The starting design was a 73-residue helical minibinder, set against an Htaa domain-containing protein from Streptomycetaceae. It lay with its first and third helices across a group of the target's strands and the loops beside them. All the structures and binding effects described here came from computation, not from experiment.

Target sequence: MRPARHAGRGPRQVLWQALIMDAPSRGAWSRAGISRDGGPLRETDTVVWLQSGRFYADSRGFAGTTSYEGGQVTFHHEVGVPGHDVGTLRREGAGLVETGTNLDGSTFLEVWIPLGDGADEGGDAAGAAGGTRGDEGSWRVGGTQTVRVGAHVVHVDGAGVGAHFLLPPR

Starting binder sequence: MSEKLKQKILNFLLRGQQQRFKNATGKDLTEEEKQIAIDLIREEFKASDDPIEVLAQPGKIFEKLMKKVKALN

Co-folded model of the target and the binder:
Amino acid sequence: MRPARHAGRGPRQVLWQALIMDAPSRGAWSRAGISRDGGPLRETDTVVWLQSGRFYADSRGFAGTTSYEGGQVTFHHEVGVPGHDVGTLRREGAGLVETGTNLDGSTFLEVWIPLGDGADEGGDAAGAAGGTRGDEGSWRVGGTQTVRVGAHVVHVDGAGVGAHFLLPPR
Amino acid sequence: MSEKLKQKILNFLLRGQQQRFKNATGKDLTEEEKQIAIDLIREEFKASDDPIEVLAQPGKIFEKLMKKVKALN
Repeated sequence: MRPARHAGRGPRQVLWQALIMDAPSRGAWSRAGISRDGGPLRETDTVVWLQSGRFYADSRGFAGTTSYEGGQVTFHHEVGVPGHDVGTLRREGAGLVETGTNLDGSTFLEVWIPLGDGADEGGDAAGAAGGTRGDEGSWRVGGTQTVRVGAHVVHVDGAGVGAHFLLPPR
Repeated sequence: MSEKLKQKILNFLLRGQQQRFKNATGKDLTEEEKQIAIDLIREEFKASDDPIEVLAQPGKIFEKLMKKVKALN
């Protein structure tokens, strides 16, 4: 039996992540649109990105860690689709704008908005009215990575498959 | 665990098993092999009511799937 279900949730890891305050992307994010090579802003997929400290998971099928240097963020693909992404994040209202360049030289601009707490989707969760649903963590088990922010969970399989789930905190 | 959530997890794990099989063999699962994968995933739900524990099992499931697919020959 693998014992690592709560490995990323220890008090030491939570405190350590909180003390590293140069991760402006912490939270649960839904992609509202993408523009490629200066084109129109469009959205054709459901893309969810969860960030807990330096750990992240993307519902497109990759997960790992982020690092920040010189105003740029690198998303290291440590589980799932291999590679890395380098971009610039800026705050815009409640959301984030991410810009960068893909490996093939094309450019992108992505608009990220905060993902709700899930109360509207479930219909009966009292947490939408301000209760604490702030369970947060990350786990890497058996070639998978899971990140949780509140009721949101993104799970990535090493084969390159990802998904977003609503899983109320324990 | 709700039946709606179980079905979503099952669909996800099946996608994962299909991708693992394609990566390992270059082939898609047949309909019979898909049913074997589904049955193996259902065994994981019998073993645990924790969705995160079930989601963490694709390597174990794939190992069993490959043994059963081999036995079909």

On the binder's first helix, L5 rested against the target's L167, while K8 and I9 met F165, and K8 also hydrogen-bonded to the backbone of H164. The binder's F12 spread over target residues H155, V161, G162, A163 and F165. Farther along, R15 touched the target's V161 and hydrogen-bonded to the backbone of G162, Q19 lay against the target's A159 and V161, and R20 formed a salt bridge with the target's D157.

From the binder's third helix, P51 and I52 reached the target's L167, and I52 also met W139. The binder's L55 lay against target H155 and F165, with its backbone hydrogen-bonded to H155. Its neighbor A56 touched the target's V141, and P58 sat against the target's T144 and D157. Each variant carried one replacement in the binder and was compared with the baseline, meaning the best design up to that point.

The replacement I9A, in the first helix, gave a far poorer predicted binder. Isoleucine had rested against the ring of the target's F165, and with alanine the complex could no longer be modelled with confidence. Alanine keeps only a methyl group, so the likely cause was a loss of nonpolar bulk, needed either to cover the ring or to support the binder's own helices. The starting design remained the baseline.

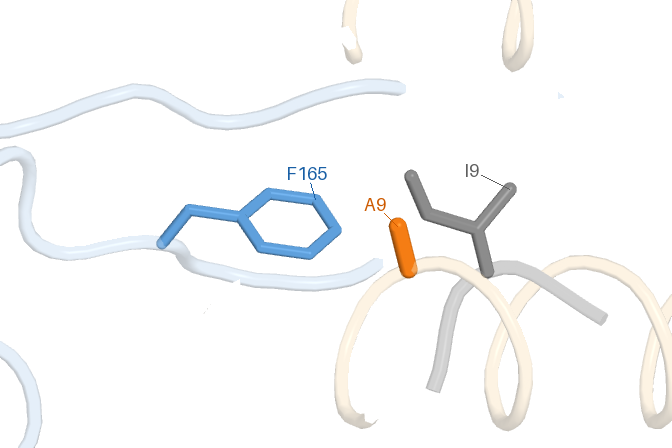
The I9A replacement beside the target's F165, with the old side chain in gray, the new one in orange and target residues in blue. In every panel, a dashed line is a polar contact in that particular model; the text goes by what most predictions agree on, which may be fewer bonds.

With Q19H, later in the same helix, predicted affinity fell. Glutamine had touched both A159 and V161 of the target, whereas histidine kept only V161. A rigid ring may have been less able than the flexible glutamine chain to follow the surface out to the loop bearing A159. The binder kept its glutamine.

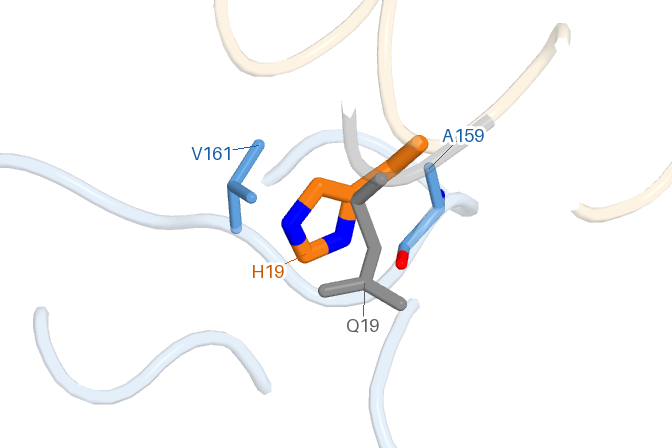
Q19H in close-up, with target residues A159 and V161.

D50W, in the loop before the binder's third helix, made the modelled interface deteriorate sharply. Aspartate had made no lasting contact with the target. Tryptophan reached the target's L167, and the binder's L5 gained contact with F165, so the contacts alone did not explain the decline. An aspartate just ahead of a helix often stabilizes its first turn, and its charge may also have suited the target's nearby arginines. The added nonpolar contact evidently did not make up for what was lost, and the replacement was dropped.

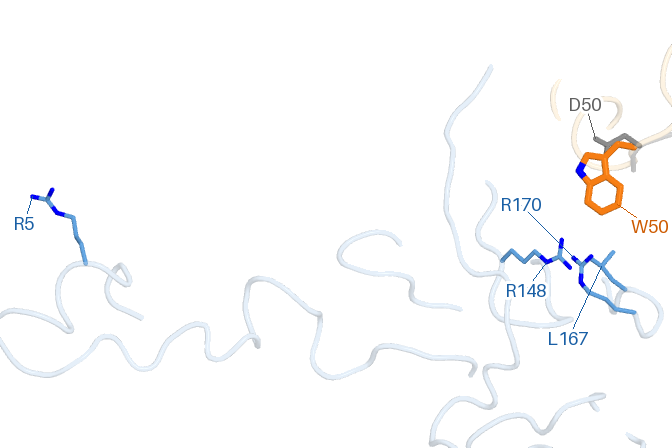
D50W, drawn with the target's R5, R148, L167 and R170.

The I9V variant was expected to bind about as well as the baseline. Valine, one carbon smaller than isoleucine, only grazed the target's F165, and the binder's R15 lost its contact with V161. Taken with the alanine result, this suggested that position 9 needed a branched nonpolar side chain of some size more than it needed a close fit to the ring. Isoleucine was retained.

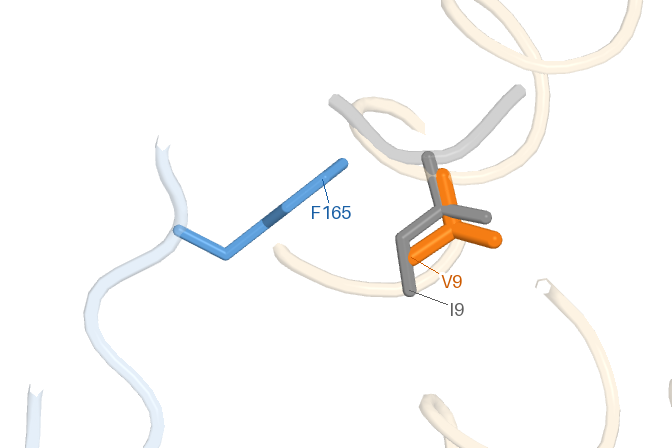
I9V next to F165 of the target.

In the third helix, L55I produced a poorer predicted binder. Isoleucine still lay against the target's H155 and F165, but the hydrogen bond from the binder's backbone to H155 disappeared, as did the contact between the binder's A56 and the target's V141. Leucine and isoleucine are the same size, which pointed to shape as the cause: branching next to the backbone may have shifted how the helix sat on the strands. Leucine stayed.

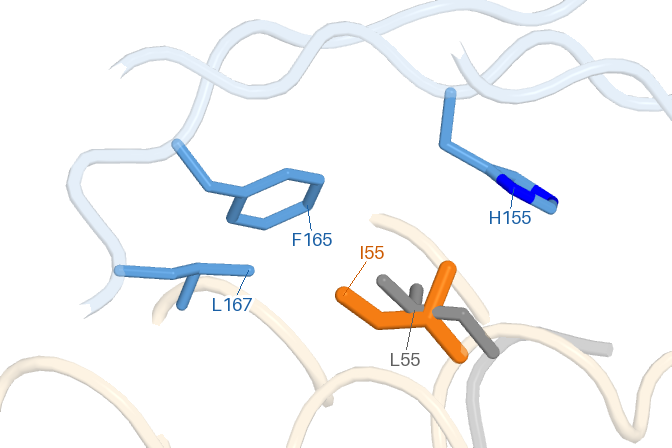
L55I with the target's H155, F165 and L167.

The same exchange in the first helix, L5I, left predicted affinity essentially unchanged. Isoleucine met the target's L167 as leucine had, although the binder's R15 and Q19 both lost touch with V161. Near the end of the helix, position 5 seemed less particular about shape than position 55. The baseline was still the starting design.

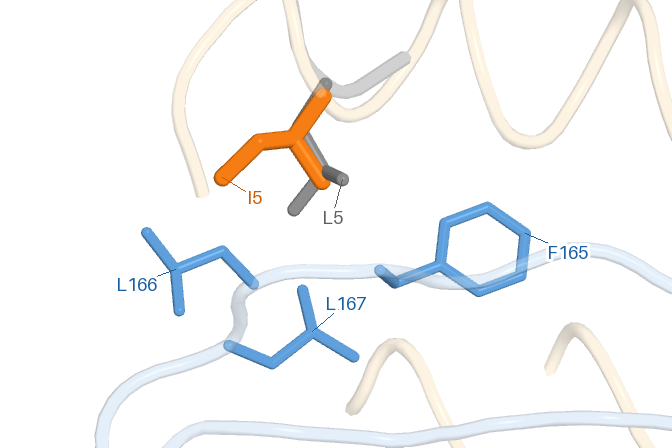
L5I alongside target residues F165, L166 and L167.

With P58A, in the third helix, the modelled interface improved. Proline had pressed against the target's T144 and D157, and alanine only brushed them. Elsewhere, the binder's R20 gained a hydrogen bond to the backbone of the target's G142, and I52 reached V153. The contact of R15 with target V161 was lost, along with the backbone hydrogen bond from L55 to target H155. Alanine is smaller than proline and restores a backbone NH, so it may have let the helix relax and given R20 room to settle beside D157. This variant became the baseline.

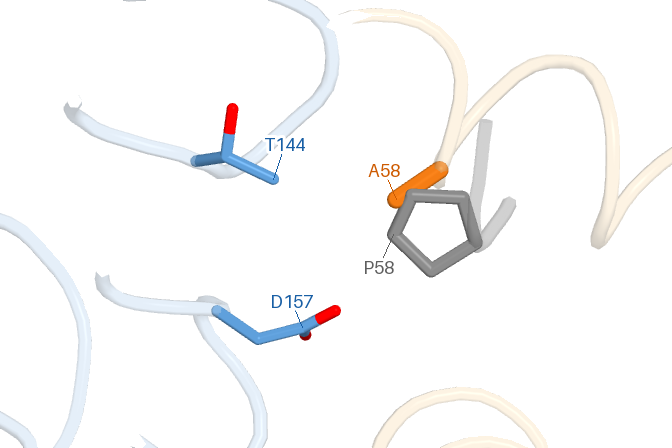
P58A near the target's T144 and D157.

On that new baseline, L55M was expected to be a much weaker binder. Methionine kept the contacts with the target's H155 and F165 and even recovered the backbone hydrogen bond to H155. However, the binder's R20 lost its bond to G142, and I52 exchanged the target's L167 for T146. That backbone bond to H155 was therefore a poor guide to the outcome. Since both isoleucine and methionine fared worse, the site appeared to favor the particular shape of leucine, with other shapes disturbing contacts elsewhere. L55 was kept.

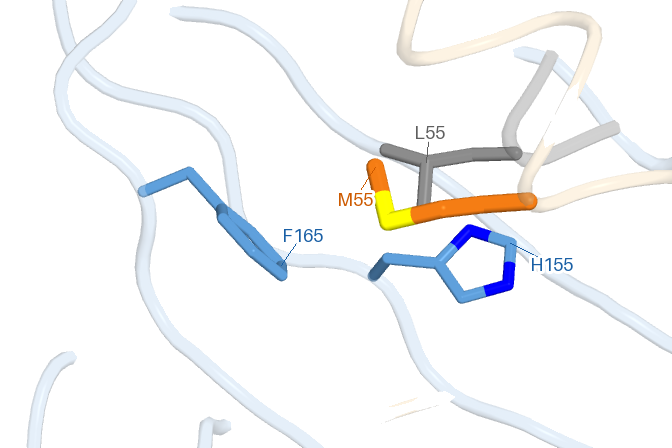
L55M against H155 and F165 of the target.

Predicted affinity fell steeply with R20E, in the first helix. Arginine had lain against the target's D157, formed a salt bridge with it and hydrogen-bonded to the backbone of G142. With glutamate, no reliable binding arrangement emerged. The replacement removed a long hydrogen-bond donor and would have brought a negative charge toward the aspartate, either of which could account for the result. It was not carried forward.

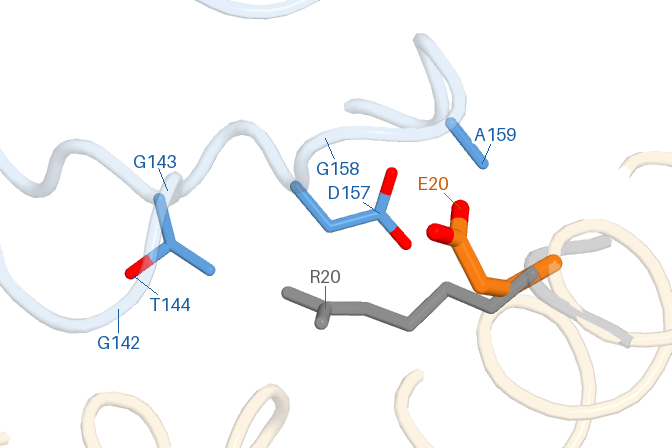
R20E with the target's G142, G143, T144, D157, G158 and A159.

R15K, also in the first helix, made no appreciable difference to the modelled interface. In this baseline, arginine only skimmed the target's V161 and G162, and lysine settled against V161. Both offer a long, flexible chain with a positive tip, and nothing here seemed to require arginine's guanidinium group. The baseline kept R15.

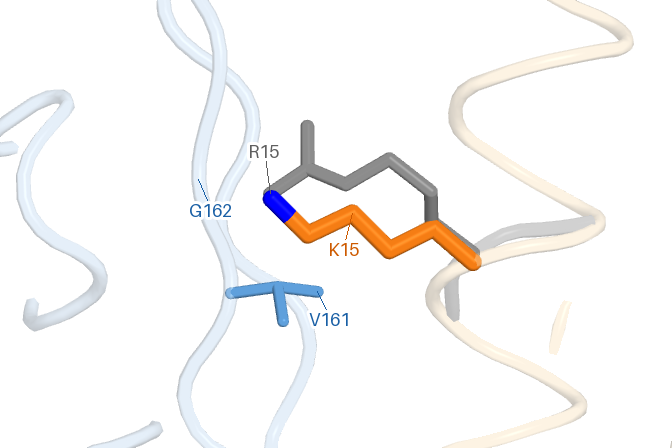
R15K beside target residues V161 and G162.

The A58F variant was a far poorer predicted binder. Alanine had made only glancing contact with the target's T144 and D157, and with phenylalanine the binder could not be placed on the target with any certainty. A large aromatic ring probably had no room in this polar corner, where R20 also met D157. That reading agreed with the earlier gain from replacing proline with a smaller residue. Alanine stayed at position 58.

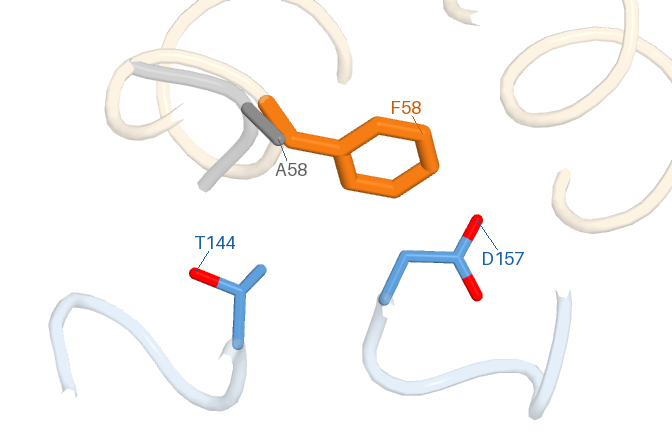
A58F with T144 and D157 of the target.

With R20N, the modelled interface deteriorated severely. Arginine's salt bridge to the target's D157 and its hydrogen bond to G142 again gave way to a complex too uncertain to interpret. Asparagine is neutral, so charge repulsion could not be the whole explanation for the results at this position. More likely, the site depended on what arginine supplied: a positive charge, hydrogen-bond donors and the length to deliver them. R20 was retained.

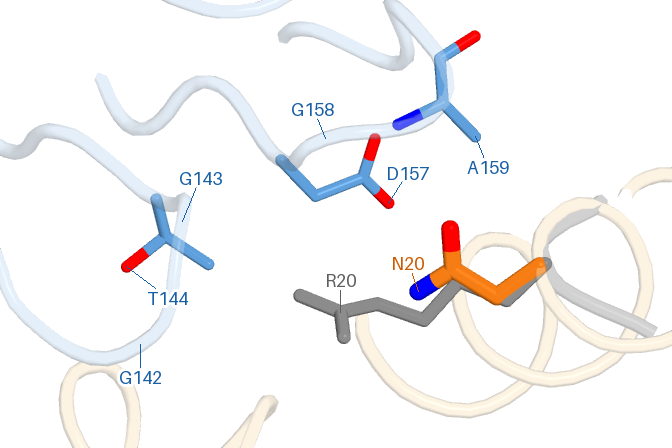
R20N, shown with target residues G142, G143, T144, D157, G158 and A159.

Farther along the first helix, N23D caused a large fall in predicted affinity. Asparagine and aspartate both made only faint contact with the target's A159. The binder's R15 regained V161 and its I52 lost V153, but these small shifts did not explain so large an effect. Because the two side chains have nearly the same shape, charge was the likely cause, perhaps through repulsion from the target's D157 or competition for the binder's R20. The replacement was discarded.

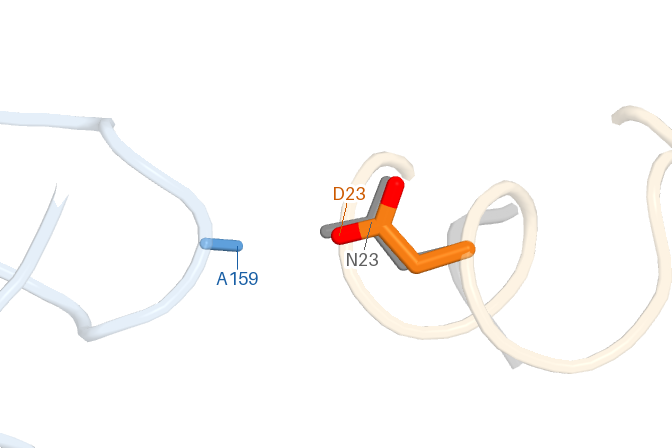
N23D near the target's A159.

F12H, in the middle of the first helix, gave a better predicted binder. Histidine covered the same target residues as phenylalanine, namely H155, V161, G162, A163 and F165, and added a hydrogen bond to H155. Around it, the binder's L5 gained contact with F165, R15 returned to V161, and the backbone of L55 bonded to H155 again, although A56 lost V141. The imidazole probably suited this partly polar patch because it kept a flat ring while offering the target's histidine a partner. This variant, carrying both F12H and P58A, became the baseline.

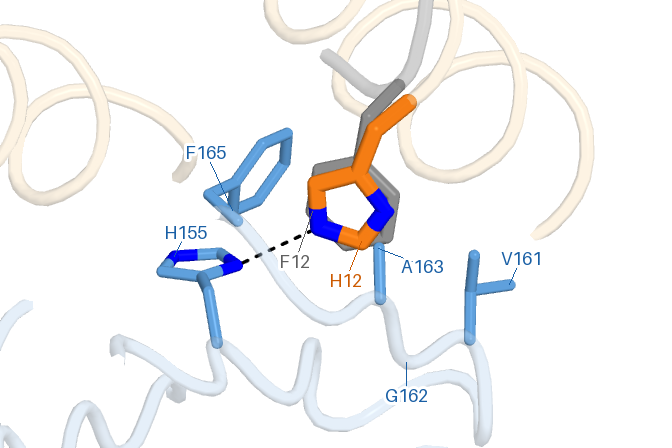
F12H among the target's H155, V161, G162, A163 and F165.

L29M, in the loop after the binder's first helix, left predicted affinity about where it was. Neither leucine nor methionine made a persistent contact with the target. Exchanging similar nonpolar residues away from the interface apparently mattered little, and the baseline was unchanged.

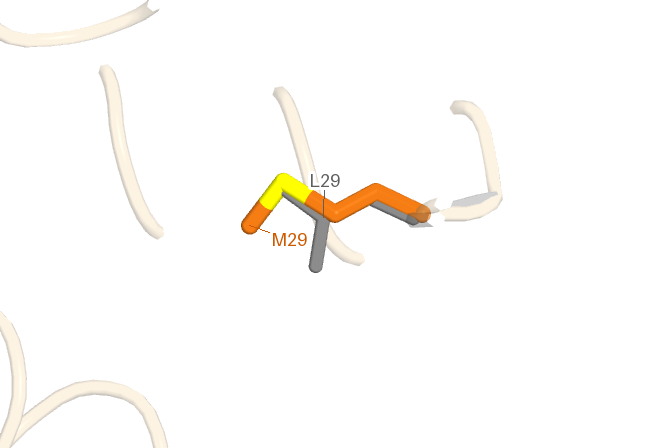
L29M, with no target residue close enough to be drawn.

With K8L, in the first helix, the modelled interface neither improved nor deteriorated. Leucine kept lysine's contact with the target's F165 but could not make its hydrogen bond to the backbone of H164, while the binder's A56 regained V141. That hydrogen bond seemed dispensable when a nonpolar chain still lay against the ring. Lysine was kept.

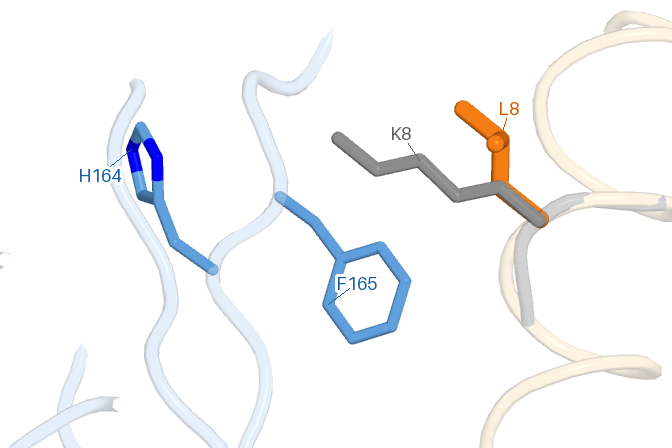
K8L with the target's H164 and F165.

The best design overall carried F12H and P58A and was expected to be a much stronger binder than the starting design. Its interface was modelled with confidence. The first helix kept its line of contacts from L5 to R20. On the third helix, I52 now lay against the target's W139, R148 and V153, while E53 and A56 touched the target's R2 and P3, respectively.

Final binder sequence: MSEKLKQKILNHLLRGQQQRFKNATGKDLTEEEKQIAIDLIREEFKASDDPIEVLAQAGKIFEKLMKKVKALN

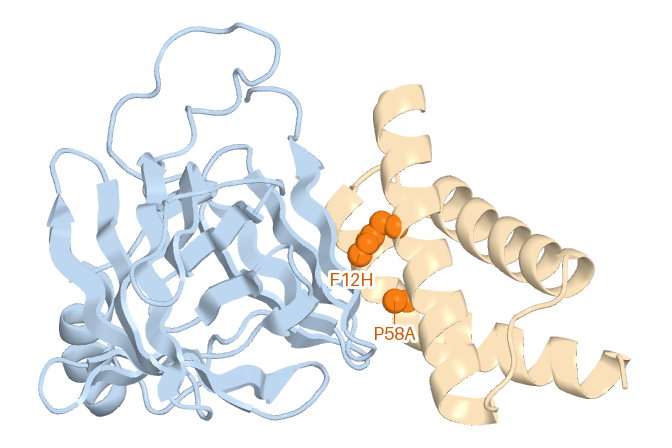
The whole final complex, with the target in pale blue, the binder in pale orange and the side chains that differ from the start as orange spheres.

For this target, the predictions favored a binder that covered the patch around H155 and F165 with well-fitted side chains and answered D157 with a positive charge. At binder position 12 they favored histidine, a ring able to hydrogen-bond to the target's H155. They preferred leucine to isoleucine or methionine at 55, and isoleucine or valine to alanine at 9. Position 20 called for arginine, reaching the target's D157 and G142, with a small residue such as alanine at 58 and glutamine rather than histidine at 19. Positions 5, 8, 15 and 29 each tolerated the alternative tried. The predictions argued against negative charge at 20 or 23, a short neutral side chain at 20, and large aromatic residues at 50 or 58, even where, as at 50, the extra bulk added contact with the target.